User: The target is the bacterial regulatory protein ArsR, and the binder is a nanobody.

Target sequence: MLEALLGTKNRELTLQYLLVFNEGYAREIAKYFDVSLPSIQNQLQHFEANGLALSKMSGRTKVYFLNPRYAFLEELTALLVKARSYYKPELKEKFEMQRKRPRRVGKPL

Starting nanobody: QLQLVESGGGLVQAGGSMRLSCAASRNIKYLTVGWHRQAPGKQRELVAKILLGEPNYADSVKGRFTISRDNTKNTVYLQMNSLKVEDTAVYYCAAGKPGGRYYYWGQGTQVTVSS

Here is the predicted structure of the unmutated complex.
């Protein structure tokens, strides 16, 4: 939905994941959308480098979350919520409160 | 500082309905507001949340519970229909920034569903 603004579908999906599920690490996000781990790592690193996301260590895992002090957090949230209202049902279902199980291992969304 | 006050709990027969209210001390427009519940001996669970008019529900309450927000009154509601004995719990209102943890919690209100 927002590829014209954000550049990639994976960037949009990564932001949606963090917004809906509050936090995430690269491997779980990549698995959830059945996309490459390096692509998600690049998005998360880009967000952290630019102050949109923060990270913390949980054991040996780097866990990312949206920066609560990001100056445009409210506007970004409104944009992401609006974008989800246009998602097809199968994609919108992935952003329900409980995470959905992957349908098939290795398949893209 | 945000204060949350729940109301509307009580005793109700199975199959009945109840409406909970969560009054906030200031503007909650850009906050995620969620209703959580904790039954005796169980972990606290999120049952419904709302952000900018977008509701989400746990599978166990979908179709029976409706969350809504009145921003002019800084109040969030949980309409609970077709209540079951397993819905018996203390219900807590909580709020936090989008994509973040719930930092503000109410005191809770008891909901008891009798058969």

Where does the nanobody sit?

Model: It lies against a target helix carrying E74, T77, A78, V81 and R84, and reaches the target loops around P68 and M97. Of its three binding loops, CDR2 covers much of that helix, with help from CDR1 and CDR3. Every structure and binding outcome here is computed, not measured. Numbering runs sequentially along each chain rather than by an antibody scheme.

User: The first round is N56D/G99S, in the nanobody's CDR2 and CDR3. What happens?

Model: Predicted affinity falls. Binder N56 rests against target M97, while G99 grazes target L18, L19 and N22. The swaps add a charge and a small side chain, but the variant has no reliable pose to show which matters.

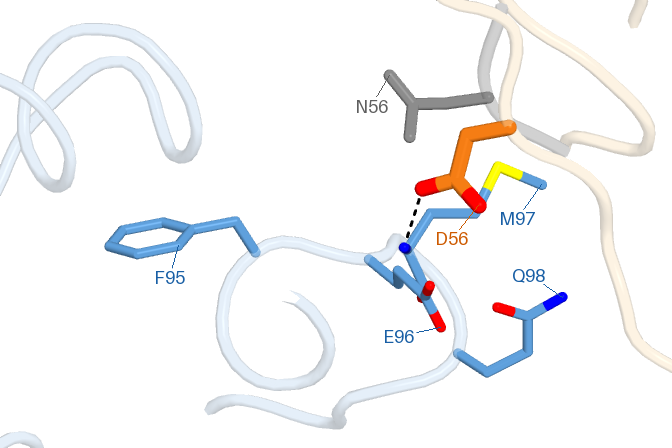
N56D is shown near target F95, E96, M97 and Q98, with the old side chain gray, the new one orange and target residues blue. Only one of the repeated predictions is pictured each time, with dashes for its possible hydrogen bonds; the text counts only contacts that most of the models share.

User: What about Y30L/L51F, in CDR1 and CDR2?

Model: It is predicted to bind worse than the start. Binder Y30 originally leans on target E74, and L51 on target T77 and V81. Losing one ring or adding the other may spoil the fit against the helix, though the new placement is uncertain.

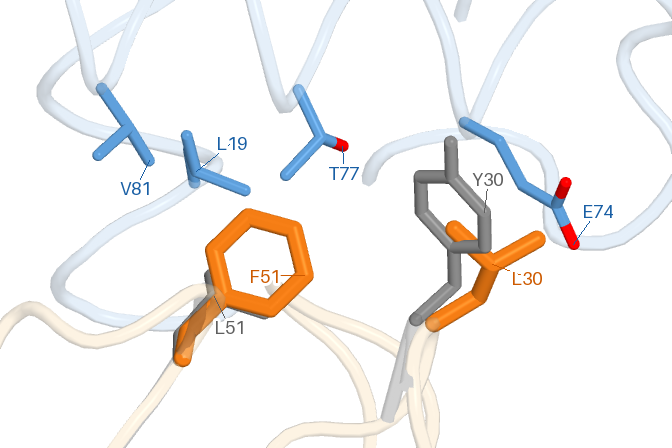
Y30L/L51F is laid onto the earlier pose beside target L19, E74, T77 and V81.

User: And Y30R/E54T?

Model: Predicted affinity drops below the start's. Threonine gives up the charge behind binder E54's salt bridge to target R84. Arginine could in principle pair with target E74, but no dependable pose supports that.

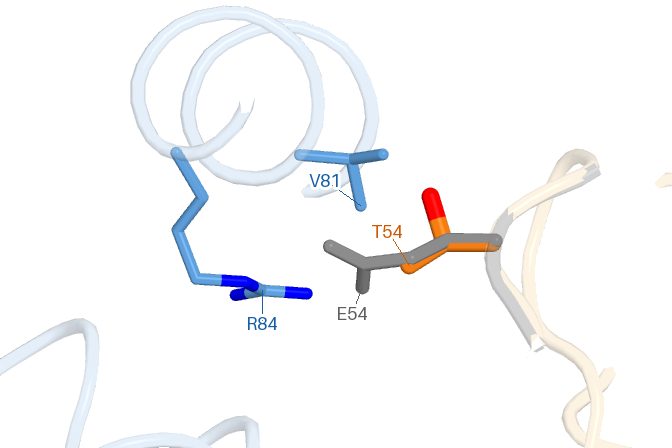
E54T is overlaid on the earlier pose near target V81 and R84.

User: How does K97M/G100Q fare in CDR3?

Model: Worse than the start, by prediction. Binder K97 lies against target P68 and hydrogen-bonds to its backbone, while G100 skims target N22. Methionine's side chain cannot donate a hydrogen bond, and glutamine is less flexible in its backbone than glycine. Either could matter, as the new contacts are unresolved.

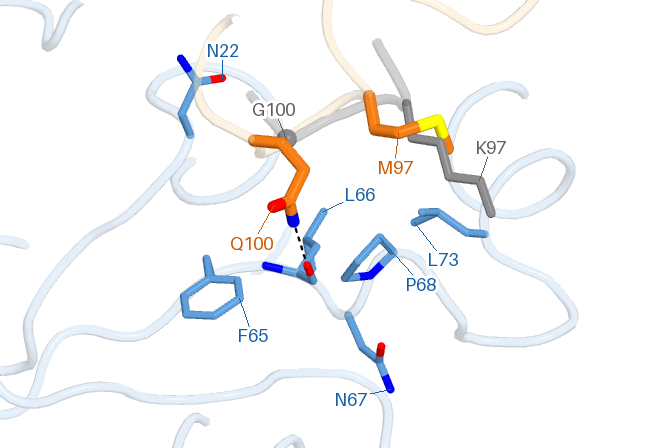
K97M/G100Q appears with target N22, F65, L66, P68 and L73.

User: What does E54I/N56H do in CDR2?

Model: It lowers predicted affinity, so the start remains the best design so far. Isoleucine might suit target V81, which binder E54 touches, but cannot keep the salt bridge to target R84. Histidine adds bulk at the position facing target M97. The variant cannot be placed with confidence.

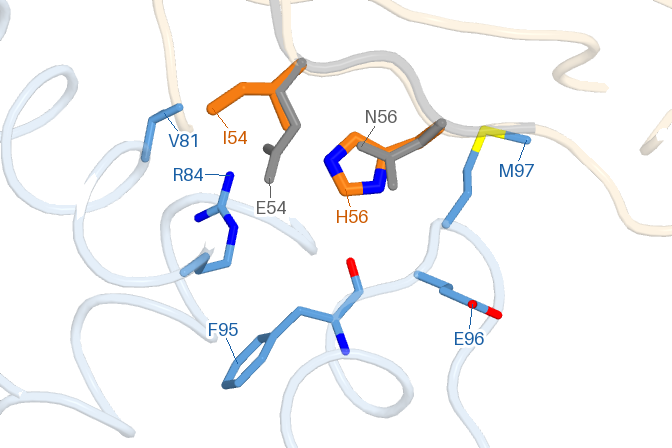
E54I/N56H is superimposed on the earlier pose near target V81, R84 and M97.

User: And G96L alone, in CDR3?

Model: Predicted affinity rises sharply, making this the best design so far. The glycine has no lasting target contact, and the leucine only brushes target N22. The pose shifts, however: binder P98 gains target L73, while binder K49 and K97 lose hydrogen bonds to the target backbone. Binder K62 also moves clear of the like-charged target K100. Leucine may therefore act mostly by shaping the loop and reseating the nanobody.

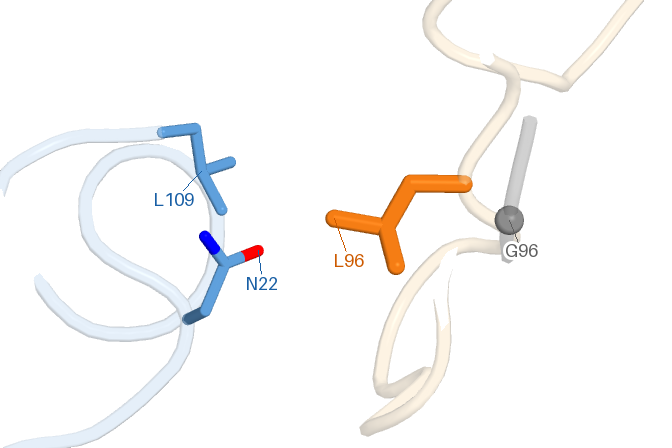
G96L is shown with target N22 and L109.

User: With G96L carried forward, what does N56P do?

Model: The variant is predicted to bind far worse. Binder N56 sits against target M97, and with proline no trustworthy pose emerges. Proline restricts the backbone and lacks an amide hydrogen, which may distort this end of CDR2.

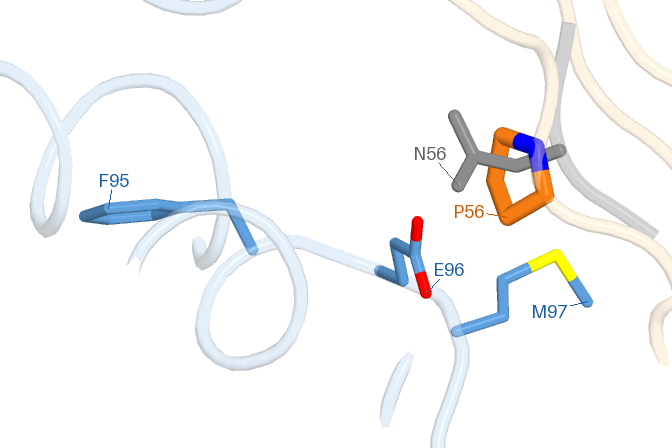
N56P is laid onto the earlier pose by target F95, E96 and M97.

User: How about E54D/Y103P, in CDR2 and CDR3?

Model: Predicted affinity rises, and both swaps are kept. The shorter aspartate lets go of target V81 but retains the salt bridge to target R84. Binder P103 meets target P108, whereas the tyrosine had no stable partner. As the pose shifts, binder T32 and H36 reach target L109, and K49 regains its bond to the backbone of target V20. Holding the target's tail plausibly helps, though neither swap is isolated.

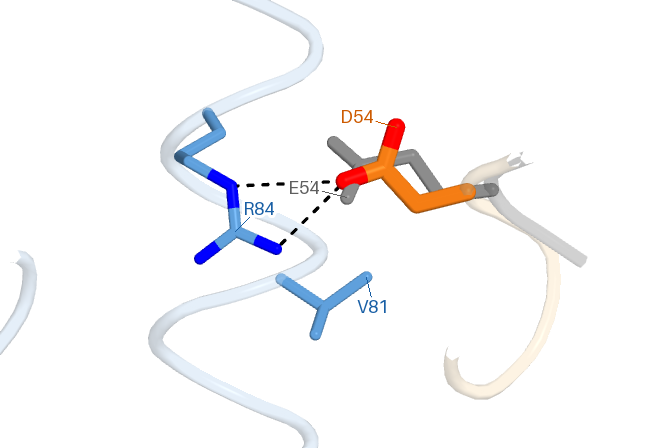
E54D appears beside target V81 and R84.

User: What comes of L31Y/K97R, in CDR1 and CDR3?

Model: This pair is predicted to bind better and joins the best design so far. Binder K97 has no steady contact by this stage, whereas arginine settles against target P68, perhaps helped by its broad, flat tip. Position 31 makes no lasting contact either way. Binder K49 also moves its hydrogen bond from the backbone of target V20 to that of L109, which binder L96 leaves. The credit cannot be divided between the swaps.

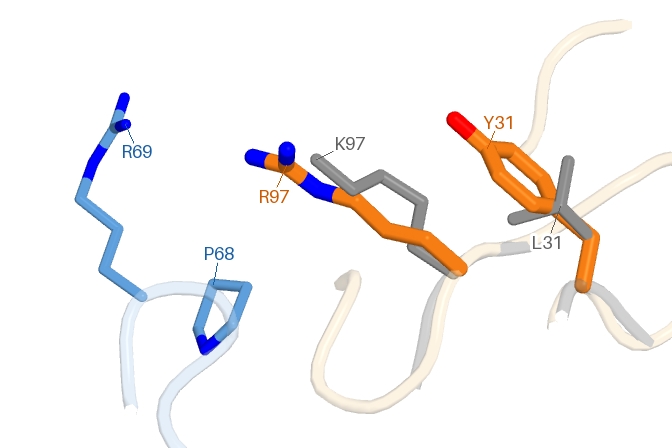
L31Y/K97R is shown with target P68 and R69.

User: And Y30H/G34L, both in CDR1?

Model: Predicted affinity falls. Histidine keeps tyrosine's contact with target E74 and adds a hydrogen bond, while leucine presses on target L109, which glycine only grazed. Binder P103 gains that residue too, but binder L46 loses it, and H36 loses its hold on target P108. The added bulk may unseat the tail from the framework.

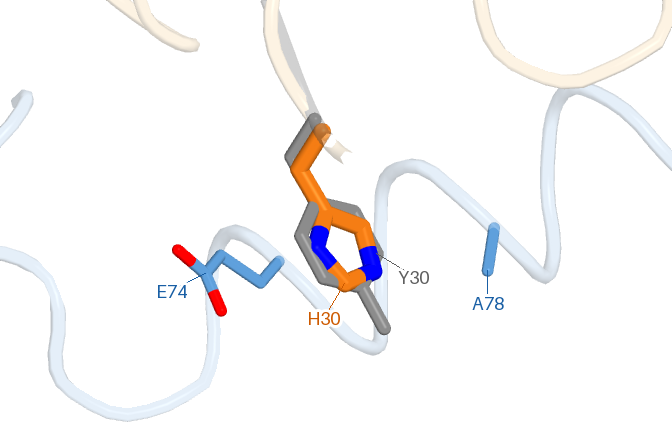
Y30H is drawn near target E74 and A78.

User: What about G99Y/R101D in CDR3?

Model: There is a large fall in predicted affinity. Binder G99 lightly touches target F65, L66, P68 and L73, probably leaving little room for a ring. Binder R101 forms a salt bridge with target E23 and lies along target K56 and F65. Aspartate might suit that lysine but repel the glutamate. No reliable pose settles the matter.

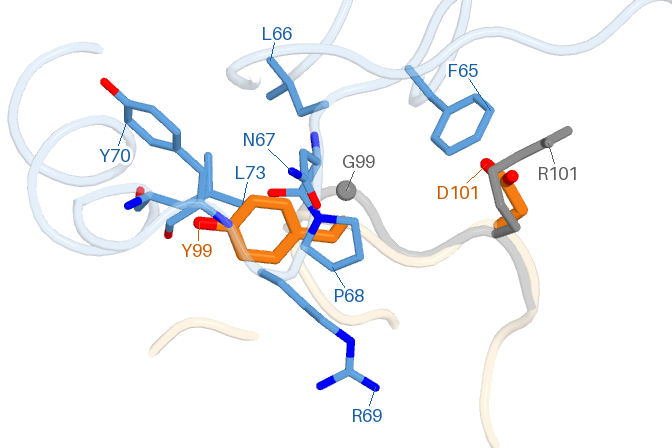
G99Y/R101D is overlaid on the earlier pose near target F65, L66, P68 and L73.

User: How does T32V/G99A do, in CDR1 and CDR3?

Model: It is predicted to bind much worse. Faint contacts become firmer, with valine against target L109 and alanine against target L66 and P68. Yet binder H36 and K49 lose their hydrogen bonds to the tail's backbone, so closer local packing may come at the expense of those anchors.

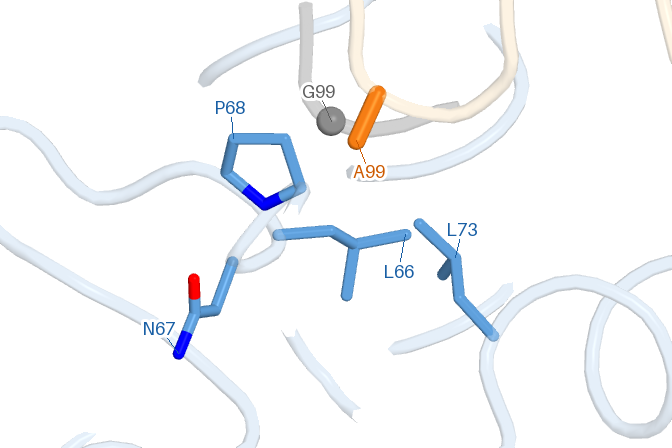
G99A is shown among target L66, N67, P68 and L73.

User: And Y30D by itself?

Model: Predicted affinity falls steeply. Tyrosine lies against target E74, but aspartate ends up at target P68 in a shifted pose, possibly repelled by the glutamate. New polar contacts form, including a salt bridge from binder K29 to target E74. Meanwhile binder L51 loses target T77 and V81, and L52 loses target A78, suggesting that this hydrophobic grip matters more.

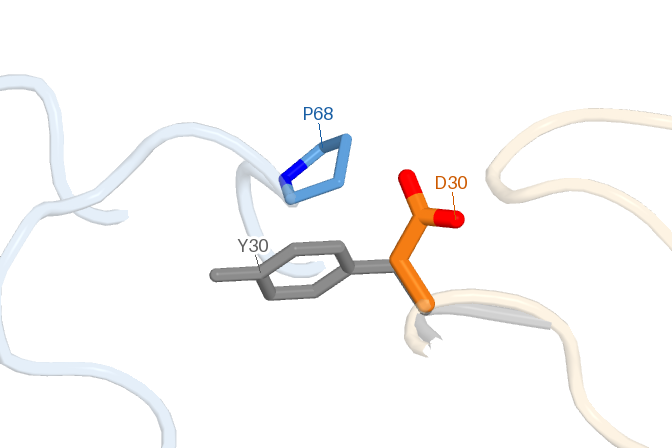
Y30D appears near target P68, with the old binder laid onto the new pose.

User: What does G99Y do alone?

Model: Predicted binding is far worse, and the variant finds no convincing placement. Glycine's light contact around target L66 and P68 suggests a gap too narrow for tyrosine. This round shows that the swap is costly even with binder R101 intact.

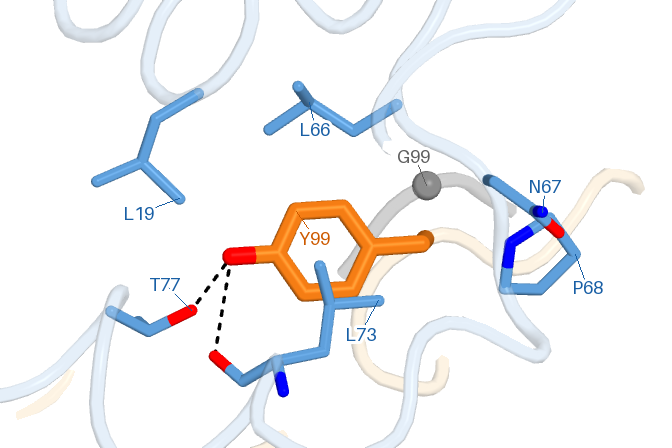
G99Y is drawn with target L19, L66, P68, L73 and T77.

User: What about P98A/G99S in the same loop?

Model: Predicted affinity drops a long way. Binder P98 rests on target L73, whereas alanine makes only glancing contacts nearby. Serine sits more firmly than glycine against target L66 and P68, but binder R97 loses that proline. Lost rigidity, crowding or both could be responsible.

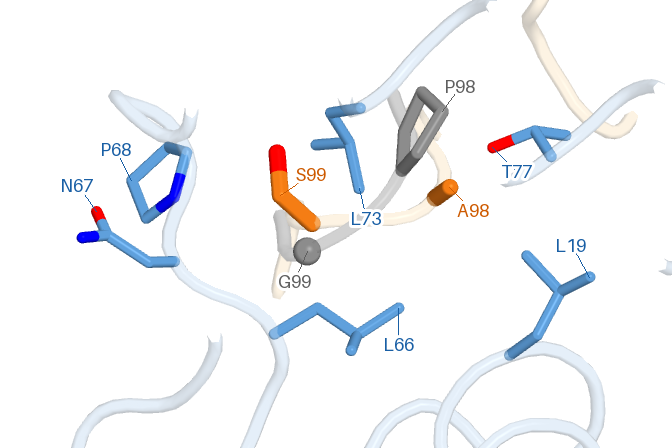
P98A/G99S is shown near target L19, L66, P68, L73 and T77.

User: And L52F in CDR2?

Model: It is predicted to bind far worse. Phenylalanine touches the same target residues as leucine: T77, A78 and V81. The changes are in CDR3, where binder L96 trades target N22 for L109, R97 exchanges packing on target P68 for a backbone hydrogen bond, and R101 stops resting on target K56. The larger ring may nudge the whole interface, though these contacts hardly explain so large a loss.

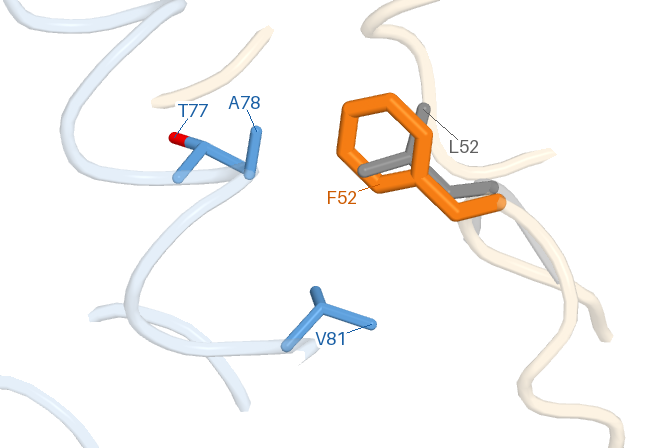
L52F appears against target T77, A78 and V81.

User: What happens with Y57K, further along CDR2?

Model: Predicted affinity falls sharply. Tyrosine grazes target M97, lysine grazes target E96, and binder R97 gains a bond to the backbone of target P68. The contacts do not account for the result.

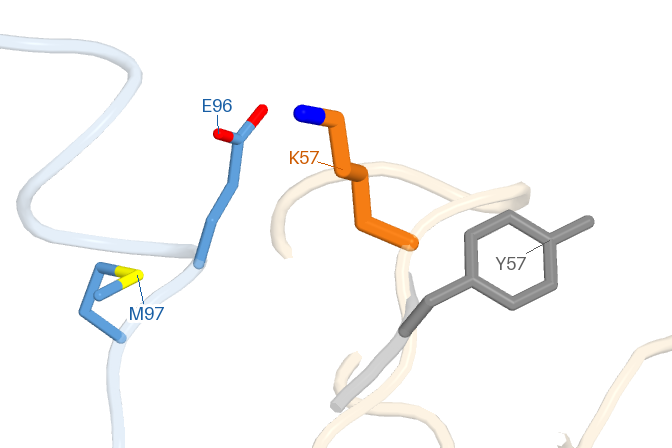
Y57K is shown beside target E96 and M97.

User: And V33W in CDR1?

Model: The prediction is for worse binding. Neither residue holds a steady target contact, although binder K49 gains a bond to the backbone of target V20 and L96 reaches target L109. Those gains do not explain the fall, but tryptophan might strain the nanobody's own packing.

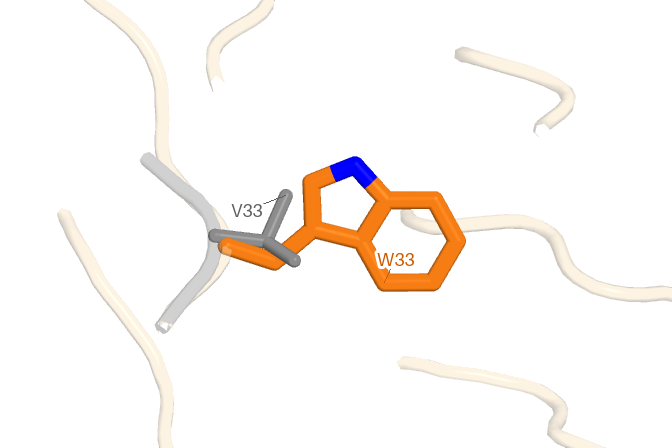
V33W is shown with no target residue close enough to draw.

User: Which design is best overall?

Model: The one carrying L31Y/E54D/G96L/K97R/Y103P. It is predicted to bind far better than the start, and its interface is modelled with confidence.

Its sequence: QLQLVESGGGLVQAGGSMRLSCAASRNIKYYTVGWHRQAPGKQRELVAKILLGDPNYADSVKGRFTISRDNTKNTVYLQMNSLKVEDTAVYYCAALRPGGRYPYWGQGTQVTVSS

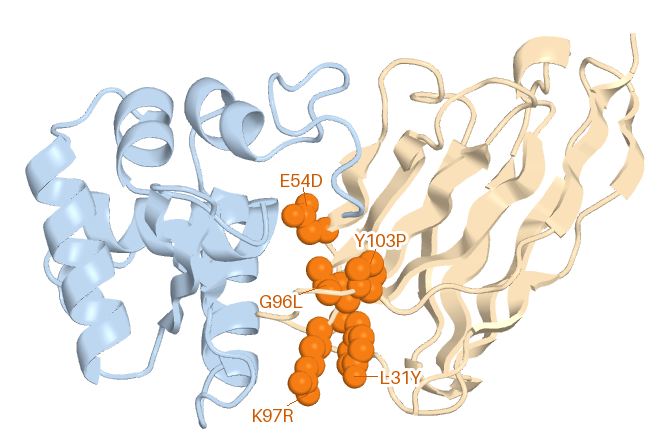
The whole final complex is shown with the target pale blue, the binder pale orange and side chains that differ from the start as orange spheres.

User: What does this target want from a binder?

Model: Along the target helix, the predictions favor leucines at binder positions 51 and 52 over target T77 and V81, tyrosine at 30 against target E74, and an acid at 54 paired with target R84. Binder N56 is retained against target E96 and M97.

In CDR3, they favor leucine over glycine at 96, beside target N22. The preferred loop continues with R97 on target P68, P98 on target L73, a compact glycine at 99, and R101 paired with target E23. The target's tail, P108 and L109, is cradled by binder L46, A94, P103 and W105, while binder H36 and K49 hydrogen-bond to its backbone.

The predictions argue against aspartate at binder position 30, tryptophan at 33, phenylalanine at 52, proline at 56, lysine at 57 and tyrosine at 99. Smaller replacements at 99 also fare poorly, though only seen alongside other swaps. An extra local contact is no assurance of better predicted binding, especially when the hold on the helix or tail loosens.